Antibody side chains on a plasmid stabilization protein

How does an antibody hold a surface that is greasy on one side and polar on the other? That is the problem here. The target is a plasmid stabilization protein from the Patescibacteria group, and the sequence below may be only one domain of it.

Target sequence: MQAQFLERLKVFLINPSTESLHNHKLNGKFKDFKSINITGDYRAVYSEDQNTISFVFIGTHSQIYG

Its helices offer Phe5, Leu6, Leu9, Phe12, Leu13 and Ile14, with the positively charged Lys10 among them. Its strands bring more greasy residues, Ile53, Phe55, Val56, Phe57 and Ile58, but also Thr52, Ser54 and the acids Glu48 and Asp49. Gln50 and Asn51 sit in a loop between them. A binder has to satisfy both characters at once.

The binder is an antibody Fv, a heavy and a light variable domain, and its residues are numbered sequentially along each chain.

Starting design: VH: QVQLVQSGAEVKKPGSSVKVSCKASGGTLPFLLLSWVRQAPGQGLEWMGWILLVVDVANYAQKFQGRVIITADESSNTAYMELNSLKSEDTAVYYCAKNPAVDTGNFLLIDFSLFHIWGQGTMVTVSS VL: DIVLTQTPLSLPVSLGDQASISCRSSQSDLNSDGNASFHWYLQKPGQSPKLLIYKVSNRASGVPDRFSGSGSGTDFTLKISRVEAEDLGVYFCSQGTSPFSLTFGAGTKLELK

The predicted pose of the binder on its target:
């Protein structure tokens, strides 16, 4: 998981809008956060304020939306 | 305590290139994020770009796009800044500076705006 | 890109004076916590810059409490309640608006009359 996260982080830092990341805003309990795909059903949940990026959760789709 | 040590002063001719190194030491350095900032004599500070060493990804200020190349050797915690097609107005002290990054396993915070540790600076003089 | 306008560019003082340095941003940005990614640095003669105040009002480690930062929106201020000789140098504000955009002010030189 760490190596896969670093690979996706590299893609994200080059272009956060890259289609394979599926970067999108979240609703519900994570309404102030966004999500990117890592691998399979795993997502990284993050927030950003101007120049700060915080990855606060890595988990499955059901853990985020369930 | 993390310390940043830069390579020595350089004298260059117009049209040439310069490559400045910055080595980080003195602590645990996961997610090392280094920025380059320059200061012409008697002038203010100009941010040039950053590199996150673990993923070898650099980003550049718009002014320096196409002229600056920032690279890294993660195994030695060293970043490099190469500035091409030098002009006399590139005469400056070039600083590397560390941005904060925190990794606690399931949590990663990266602050790209804040420079909490600075190298000693490298004077680059461009003269014919 | 944002522009940071520092005033004054030169601030002559006597030791013990109160000093106030202004930095105005061309953009009104706020983080979710109400603070901007806005910082102050001090560069003493012959030295590298050093972090003084981060996120508007937080003093960096080892910075004396005679330094205070404040501001919101586009207007930010650094105050020194009683200037000491070690405070002389050039003060720079900085602000970022994204991981790819960061600007410094032109600097304010704090110097003896």

In the model, heavy Phe31, Val54, Val55 and Val57 cover the helical side around Leu6, Lys10, Leu13 and Ile14. The long third heavy loop, CDR-H3, lies along the strand: Phe107 rests on target Val56, Leu108 on Phe5 and Phe55, and the backbones of Leu108, Ile110 and Phe112 hydrogen-bond with those of Phe55, Ile53 and Asn51. The light chain reaches Asp49 and Asn51. Nobody has measured any of this: the structures are computed, and every statement about binding is a prediction with no laboratory data behind it.

Each variant below changes the working design, meaning the best one so far, and is judged against it.

1. Begin in CDR-H3 with the mutation heavy leucine 109 to arginine. The leucine rests on target Thr52, a small polar residue. What is the verdict on giving this spot a long, charged side chain? Favourable: binding is predicted to improve, so arginine 109 joins the working design. The new side chain still lies against Thr52 and now reaches target Ser54 as well. A likely reason is that a polar side chain suits these two hydroxyl-bearing residues better than a greasy one does.

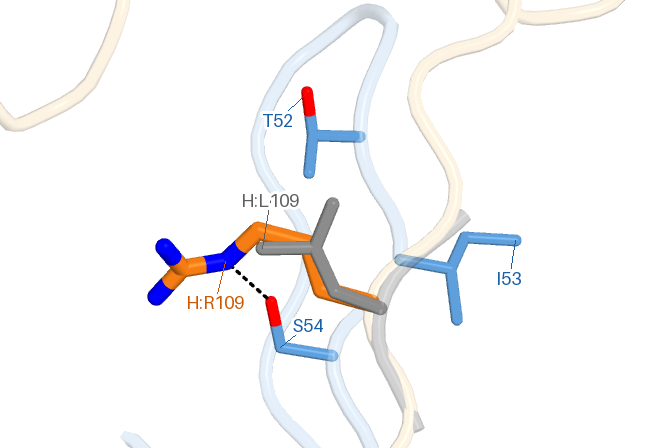
Heavy leucine 109 to arginine, with the old side chain in gray, the new one in orange and target residues Thr52, Ile53 and Ser54 in blue. The close-ups each come from a single predicted structure, whose polar contacts are dashed; only those that persist from model to model count as bonds in the text.

2. Now move to the second heavy loop, CDR-H2, and the mutation leucine 52 to arginine. The leucine sits near target Leu9 and Leu13 without pressing firmly on either. Could the same kind of swap strengthen binding here? No, it is predicted to weaken binding severely, and the working design keeps its leucine. The model no longer settles on a trustworthy placement for this variant, so its new contacts can't be read. The probable problem is a positive charge brought up to a leucine-rich patch that offers it no partner.

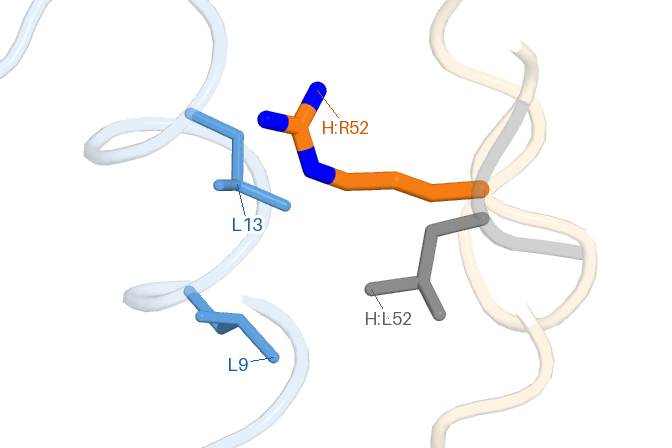
Heavy leucine 52 to arginine, the variant laid onto the earlier design's pose, with target residues Leu9 and Leu13.

3. Back in CDR-H3, take heavy isoleucine 110 to tyrosine. The recorded contact of isoleucine 110 is made by its backbone, which hydrogen-bonds with the backbone of target Ile53. If tighter binding is the goal, is this variant worth making? No, it is predicted to bind less well, and isoleucine stays. Yet the backbone hydrogen bond to Ile53 is still there in the model. The contacts therefore don't explain the loss; the larger, more polar side chain may simply suit its surroundings less well.

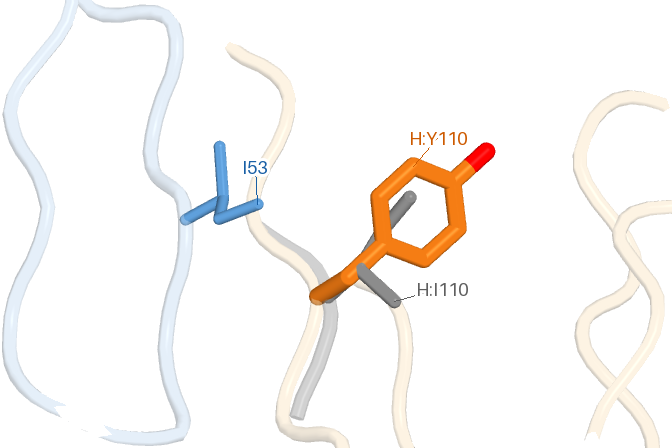
Heavy isoleucine 110 to tyrosine, with target residue Ile53.

4. A little earlier in the same loop comes heavy asparagine 106 to tyrosine. The asparagine hovers near target Phe55, Val56 and Phe57 with no firm contact. What is the verdict on placing an aromatic ring near such greasy neighbours? Neutral: predicted binding is unchanged, and the asparagine remains. Tyrosine 106 is no closer to engaging those residues than asparagine was. A side chain that makes no real contact before or after the change probably has little influence on binding.

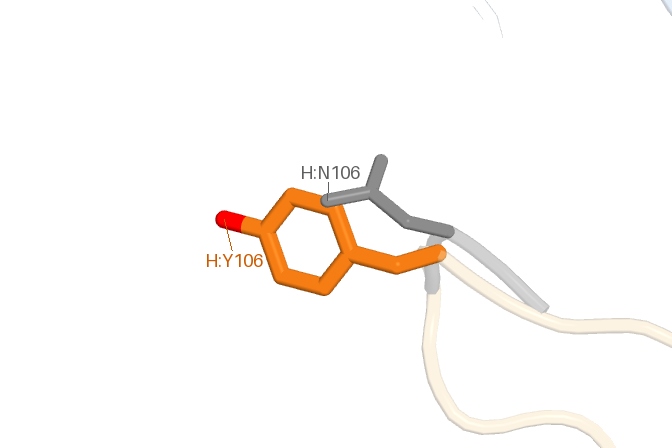
Heavy asparagine 106 to tyrosine, where no target residue lies close enough to be drawn.

5. Return to CDR-H2 for heavy valine 55 to aspartate. The valine lies against target Leu6 and Lys10. Lysine is positive and aspartate negative, so could the mutation strengthen binding? No, it probably reduces binding, according to the prediction, and valine 55 is kept. Aspartate 55 still touches Leu6 and Lys10, and both its side chain and its backbone gain hydrogen bonds to Lys10, the side chain's going to the lysine's backbone. Elsewhere, heavy Phe31 gains contact with target Phe5, while light Asn31 loses a hydrogen bond to the backbone of Gln50. The new bonds evidently don't pay their way, perhaps because a charged group sits poorly against Leu6.

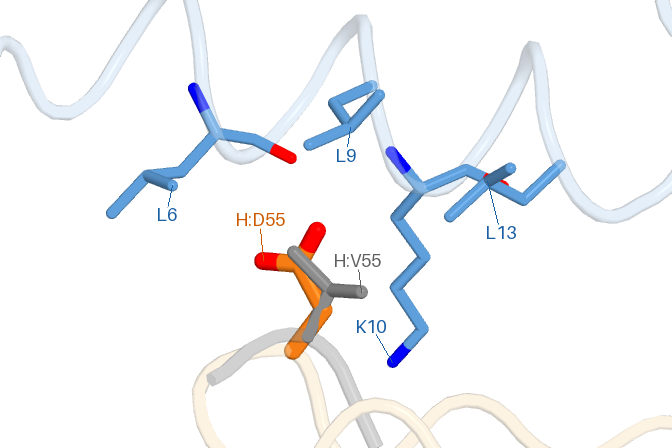
Heavy valine 55 to aspartate, with target residues Leu6, Leu9, Lys10 and Leu13.

6. Now the light chain, and its third loop, CDR-L3: proline 99 to arginine. The proline is close to target Gln50 and Asn51 but makes no solid contact. Is this variant worth making for tighter binding? Yes, likely so: it is predicted to bind better, and arginine 99 enters the working design. Its side chain forms a salt bridge with target Glu48, hydrogen-bonds to the backbone of Leu13 and lies against that leucine, while its backbone pairs with that of Gln50. In exchange, light Asp29 loses a hydrogen bond to Gln50. The gain plausibly comes from opposite charges meeting, arginine on the binder and glutamate on the target.

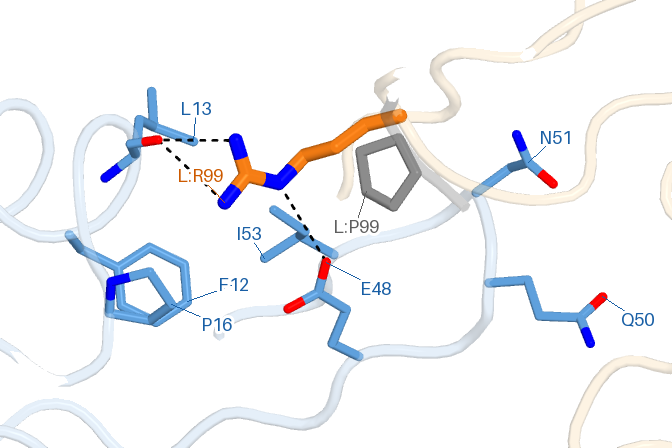
Light proline 99 to arginine, with target residues Phe12, Leu13, Pro16, Glu48, Gln50, Asn51 and Ile53.

7. Stay on the light chain, in its first loop, CDR-L1, for aspartate 29 to leucine. The aspartate now sits near target Gln50 without a firm contact. What is the verdict on making it greasy? Unfavourable: the variant is predicted to bind less tightly, and the aspartate stays. The backbone of leucine 29 does hydrogen-bond to Gln50, and light Asn31 and Ser37 also engage that residue. But contacts to target Asn51 from heavy Ser113, light Ser37 and light Thr97 disappear. Leucine may be a poor match for so polar a corner, and the loop appears to shift its grip from Asn51 towards Gln50.

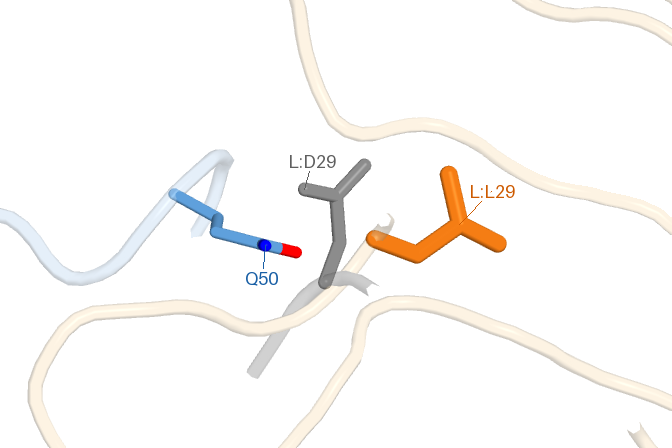
Light aspartate 29 to leucine, with target residue Gln50.

8. Next, heavy leucine 108 to arginine in CDR-H3. This leucine rests on target Phe5 and Phe55, and its backbone pairs with that of Phe55. Could an arginine strengthen the hold? No, it is predicted to weaken it, and leucine 108 remains. The backbone pairing survives and arginine still touches Phe5, but the packing against Phe55 is gone. On the light chain, Phe100 and Ser101 gain contacts with Ile53 and Asn51, while Leu30, Asn31 and Ser32 lose some with Gln50 and Asp49. The likeliest reason is that a charged side chain is a poor replacement for a greasy one between two phenylalanines.

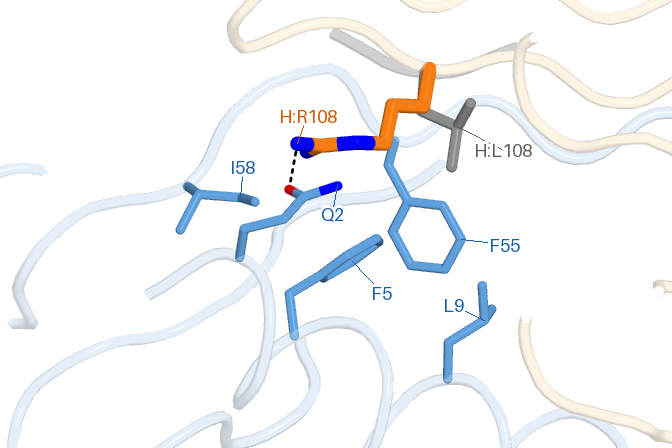
Heavy leucine 108 to arginine, with target residues Gln2, Phe5, Leu9, Phe55 and Ile58.

9. Does the neighbouring position need its charge, or only its polarity? Consider heavy arginine 109 to glutamine, where the arginine touches target Thr52 and Ser54. Is it worth making if tighter binding is the aim? Probably not; predicted binding looks unchanged, and the arginine is retained. Glutamine 109 still lies against Thr52 and hydrogen-bonds to Ser54. This suggests that polarity, more than positive charge, is what suits the spot.

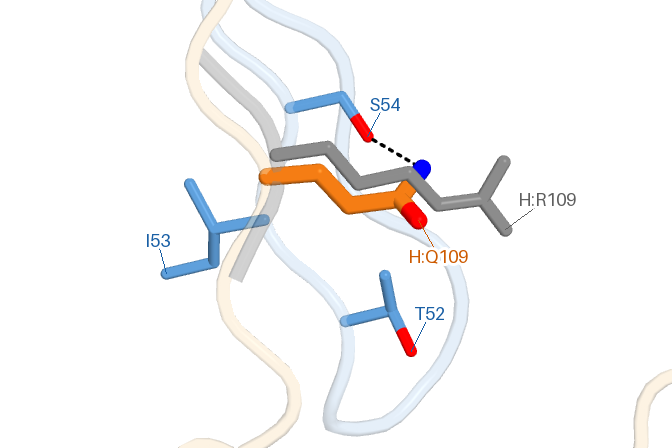
Heavy arginine 109 to glutamine, with target residues Thr52, Ile53 and Ser54.

10. In CDR-L1, take light asparagine 31 to leucine. The asparagine lies against target Asp49. What is the verdict on replacing it with a side chain that cannot hydrogen-bond? Neutral: binding is predicted to hold level, and the asparagine stays. Leucine 31 merely comes near Gln50. Light Ser32 also loses its hydrogen bonds to Asp49, and light Arg99 its backbone pairing with Gln50. With so much lost, a level prediction is surprising, and the contacts don't account for it.

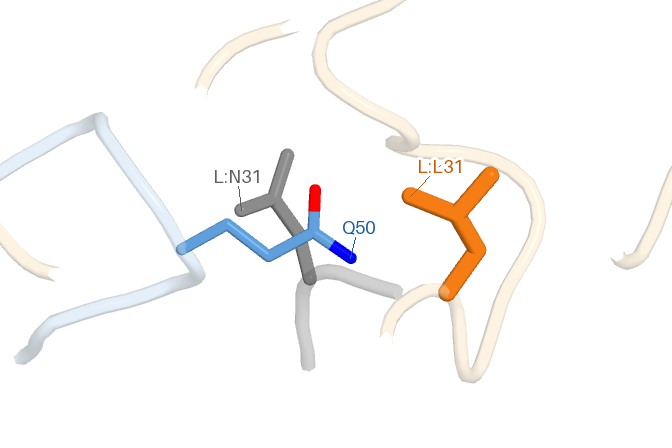
Light asparagine 31 to leucine, the old binder laid onto the new pose, with target residue Gln50.

11. Back to CDR-H3 and heavy phenylalanine 107 to tyrosine, a mutation that adds one hydroxyl group. The phenylalanine rests on target Val56. Could the extra polar group improve binding? No, binding is expected to stay level, and phenylalanine is kept. Tyrosine 107 still rests on Val56, while light Arg99 gains contact with target Ile53. Probably the aromatic ring does the work here, and both residues supply it.

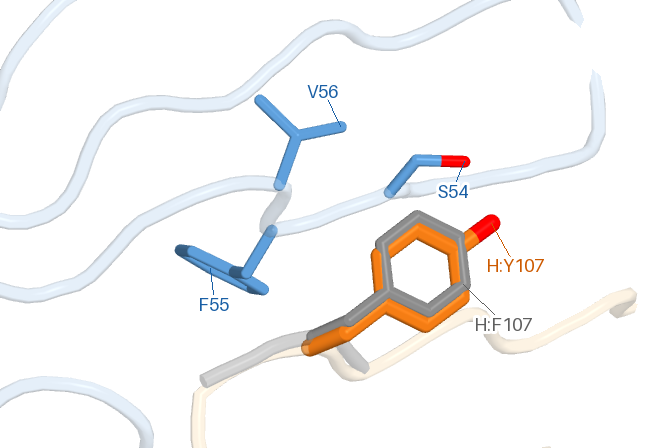
Heavy phenylalanine 107 to tyrosine, with target residues Ser54, Phe55 and Val56.

12. Consider heavy isoleucine 110 to leucine, which keeps the size and greasiness and changes only the branching. As before, the backbone of isoleucine 110 pairs with that of target Ile53. Is so small a change worth making for tighter binding? Yes, likely: the prediction is better binding, and leucine 110 is carried forward. The backbone pairing is unchanged, and light Arg99 gains contact with Ile53. That same gain accompanies tyrosine 107, where predicted binding stays level, so it cannot be credited with the improvement. The contacts leave the cause open.

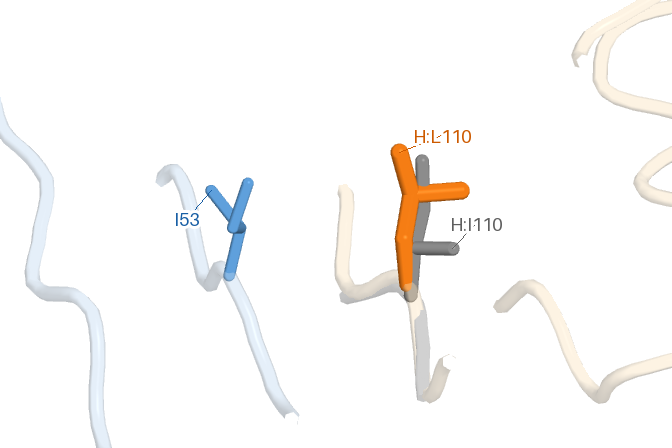
Heavy isoleucine 110 to leucine, with target residue Ile53.

13. Light aspartate 33, in CDR-L1, sits close to target Asp49, another negative charge, though without firm contact. What is the verdict on aspartate 33 to serine, which removes the binder's charge? Neutral; predicted binding doesn't move, and the aspartate remains. Serine 33 has no lasting contact with the target, and the backbone of light Leu30 loses its hydrogen bond to Gln50. Any repulsion between the two acids is probably too weak to matter much.

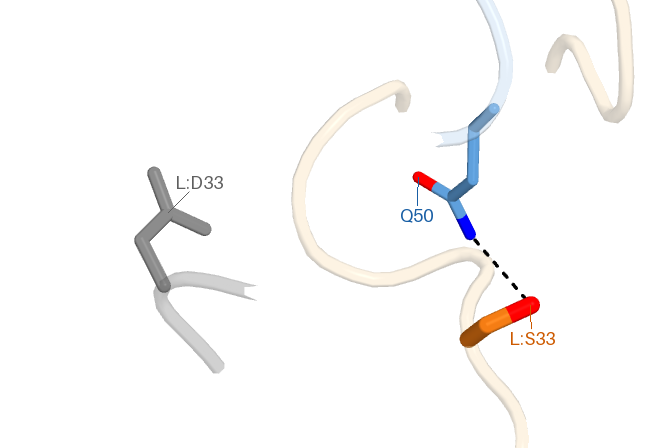
Light aspartate 33 to serine, the old binder laid onto the new pose, with target residue Gln50.

14. What does the light chain gain or lose if its arginine 99 changes to tyrosine? The arginine forms a salt bridge with target Glu48, hydrogen-bonds to the backbone of Leu13 and lies against Leu13 and Ile53. Could an aromatic ring serve better? No, it is predicted to bind worse, and the arginine stays. Tyrosine 99 only comes near Gln50 and Asn51. Light Phe100 and Ser101 pick up contacts with Ile53 and Asn51, but heavy Phe31 loses its touch on Phe5. The likeliest cost is the salt bridge, which an uncharged tyrosine cannot make.

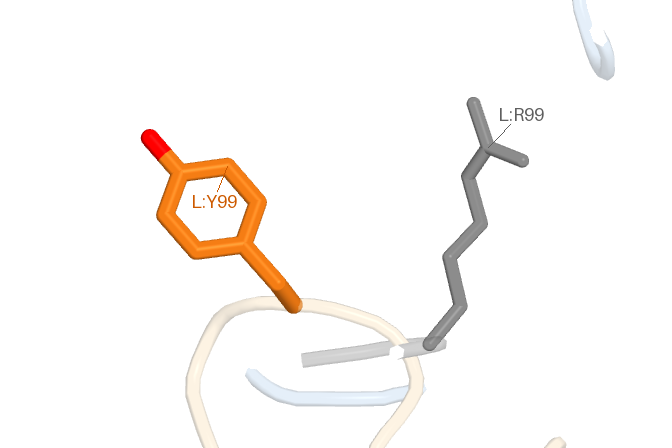
Light arginine 99 to tyrosine, the old binder laid onto the new pose, where no target residue lies close enough to be drawn.

15. Light asparagine 31 to leucine comes round again, now with leucine 110 in the heavy chain. The asparagine once more lies against target Asp49. Is the variant worth making in this new setting? Probably not; predicted binding looks unchanged, and the asparagine is kept. Leucine 31 has no steady contact with the target. With the same result in two backgrounds, the asparagine's touch on Asp49 seems to add little.

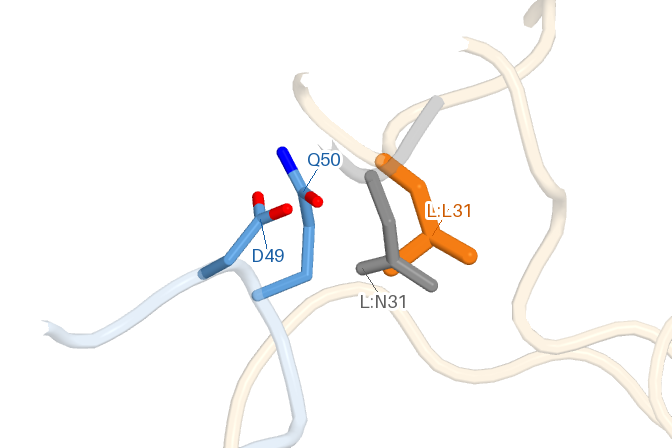
Light asparagine 31 to leucine, with target residues Asp49 and Gln50.

The best design overall is therefore the starting antibody with heavy leucine 109 to arginine, heavy isoleucine 110 to leucine and light proline 99 to arginine. It is predicted to bind far better than the start, and the model places its interface with confidence.

Final design: VH: QVQLVQSGAEVKKPGSSVKVSCKASGGTLPFLLLSWVRQAPGQGLEWMGWILLVVDVANYAQKFQGRVIITADESSNTAYMELNSLKSEDTAVYYCAKNPAVDTGNFLRLDFSLFHIWGQGTMVTVSS VL: DIVLTQTPLSLPVSLGDQASISCRSSQSDLNSDGNASFHWYLQKPGQSPKLLIYKVSNRASGVPDRFSGSGSGTDFTLKISRVEAEDLGVYFCSQGTSRFSLTFGAGTKLELK

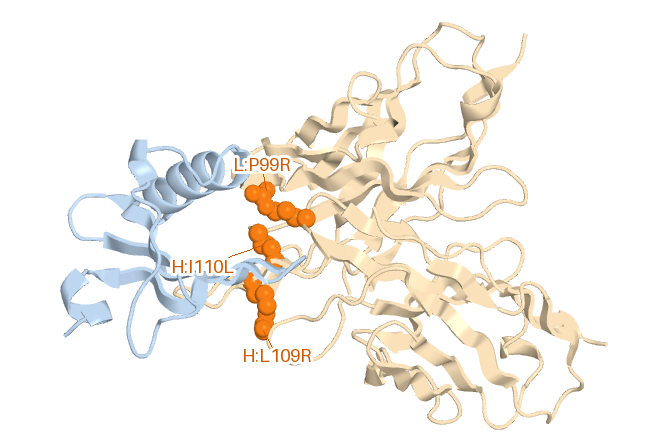
The whole final complex, with the target in pale blue, the binder in pale orange and the side chains that differ from the start as orange spheres.

So what does this target want from a binder? On the helical side, the predictions favor greasy side chains. Heavy Phe31, Val54, Val55 and Val57 cover Leu6 and its neighbours; of these only position 55 is tested, and there aspartate is predicted to do worse despite its new hydrogen bonds to Lys10. Nearby, arginine at heavy 52 is the change to avoid most.

Along the strand, the predictions favor sorting the side chains of CDR-H3 by neighbour. Heavy 108 favors leucine over arginine between Phe5 and Phe55. Heavy 107 accepts either aromatic residue against Val56. Heavy 109 favors polar side chains beside Thr52 and Ser54, with arginine and glutamine predicted to be equals. Heavy 110 favors leucine over isoleucine, and isoleucine over tyrosine, for reasons the contacts don't reveal.

On the light chain, position 99 favors arginine, positioned to meet Glu48; proline and tyrosine are both predicted to do worse. Position 29 disfavors leucine, while 31 and 33 tolerate the changes tried. The backbone hydrogen bonds to Asn51 from light Thr97 and Ser98 may be worth preserving, though neither residue is tested directly; those from Ser32 to Asp49 vanish in one variant at no predicted cost. The broader lesson is to match each side chain to its immediate neighbours: the same arginine that is predicted to help beside a glutamate or a pair of hydroxyls is predicted to hurt among leucines and phenylalanines.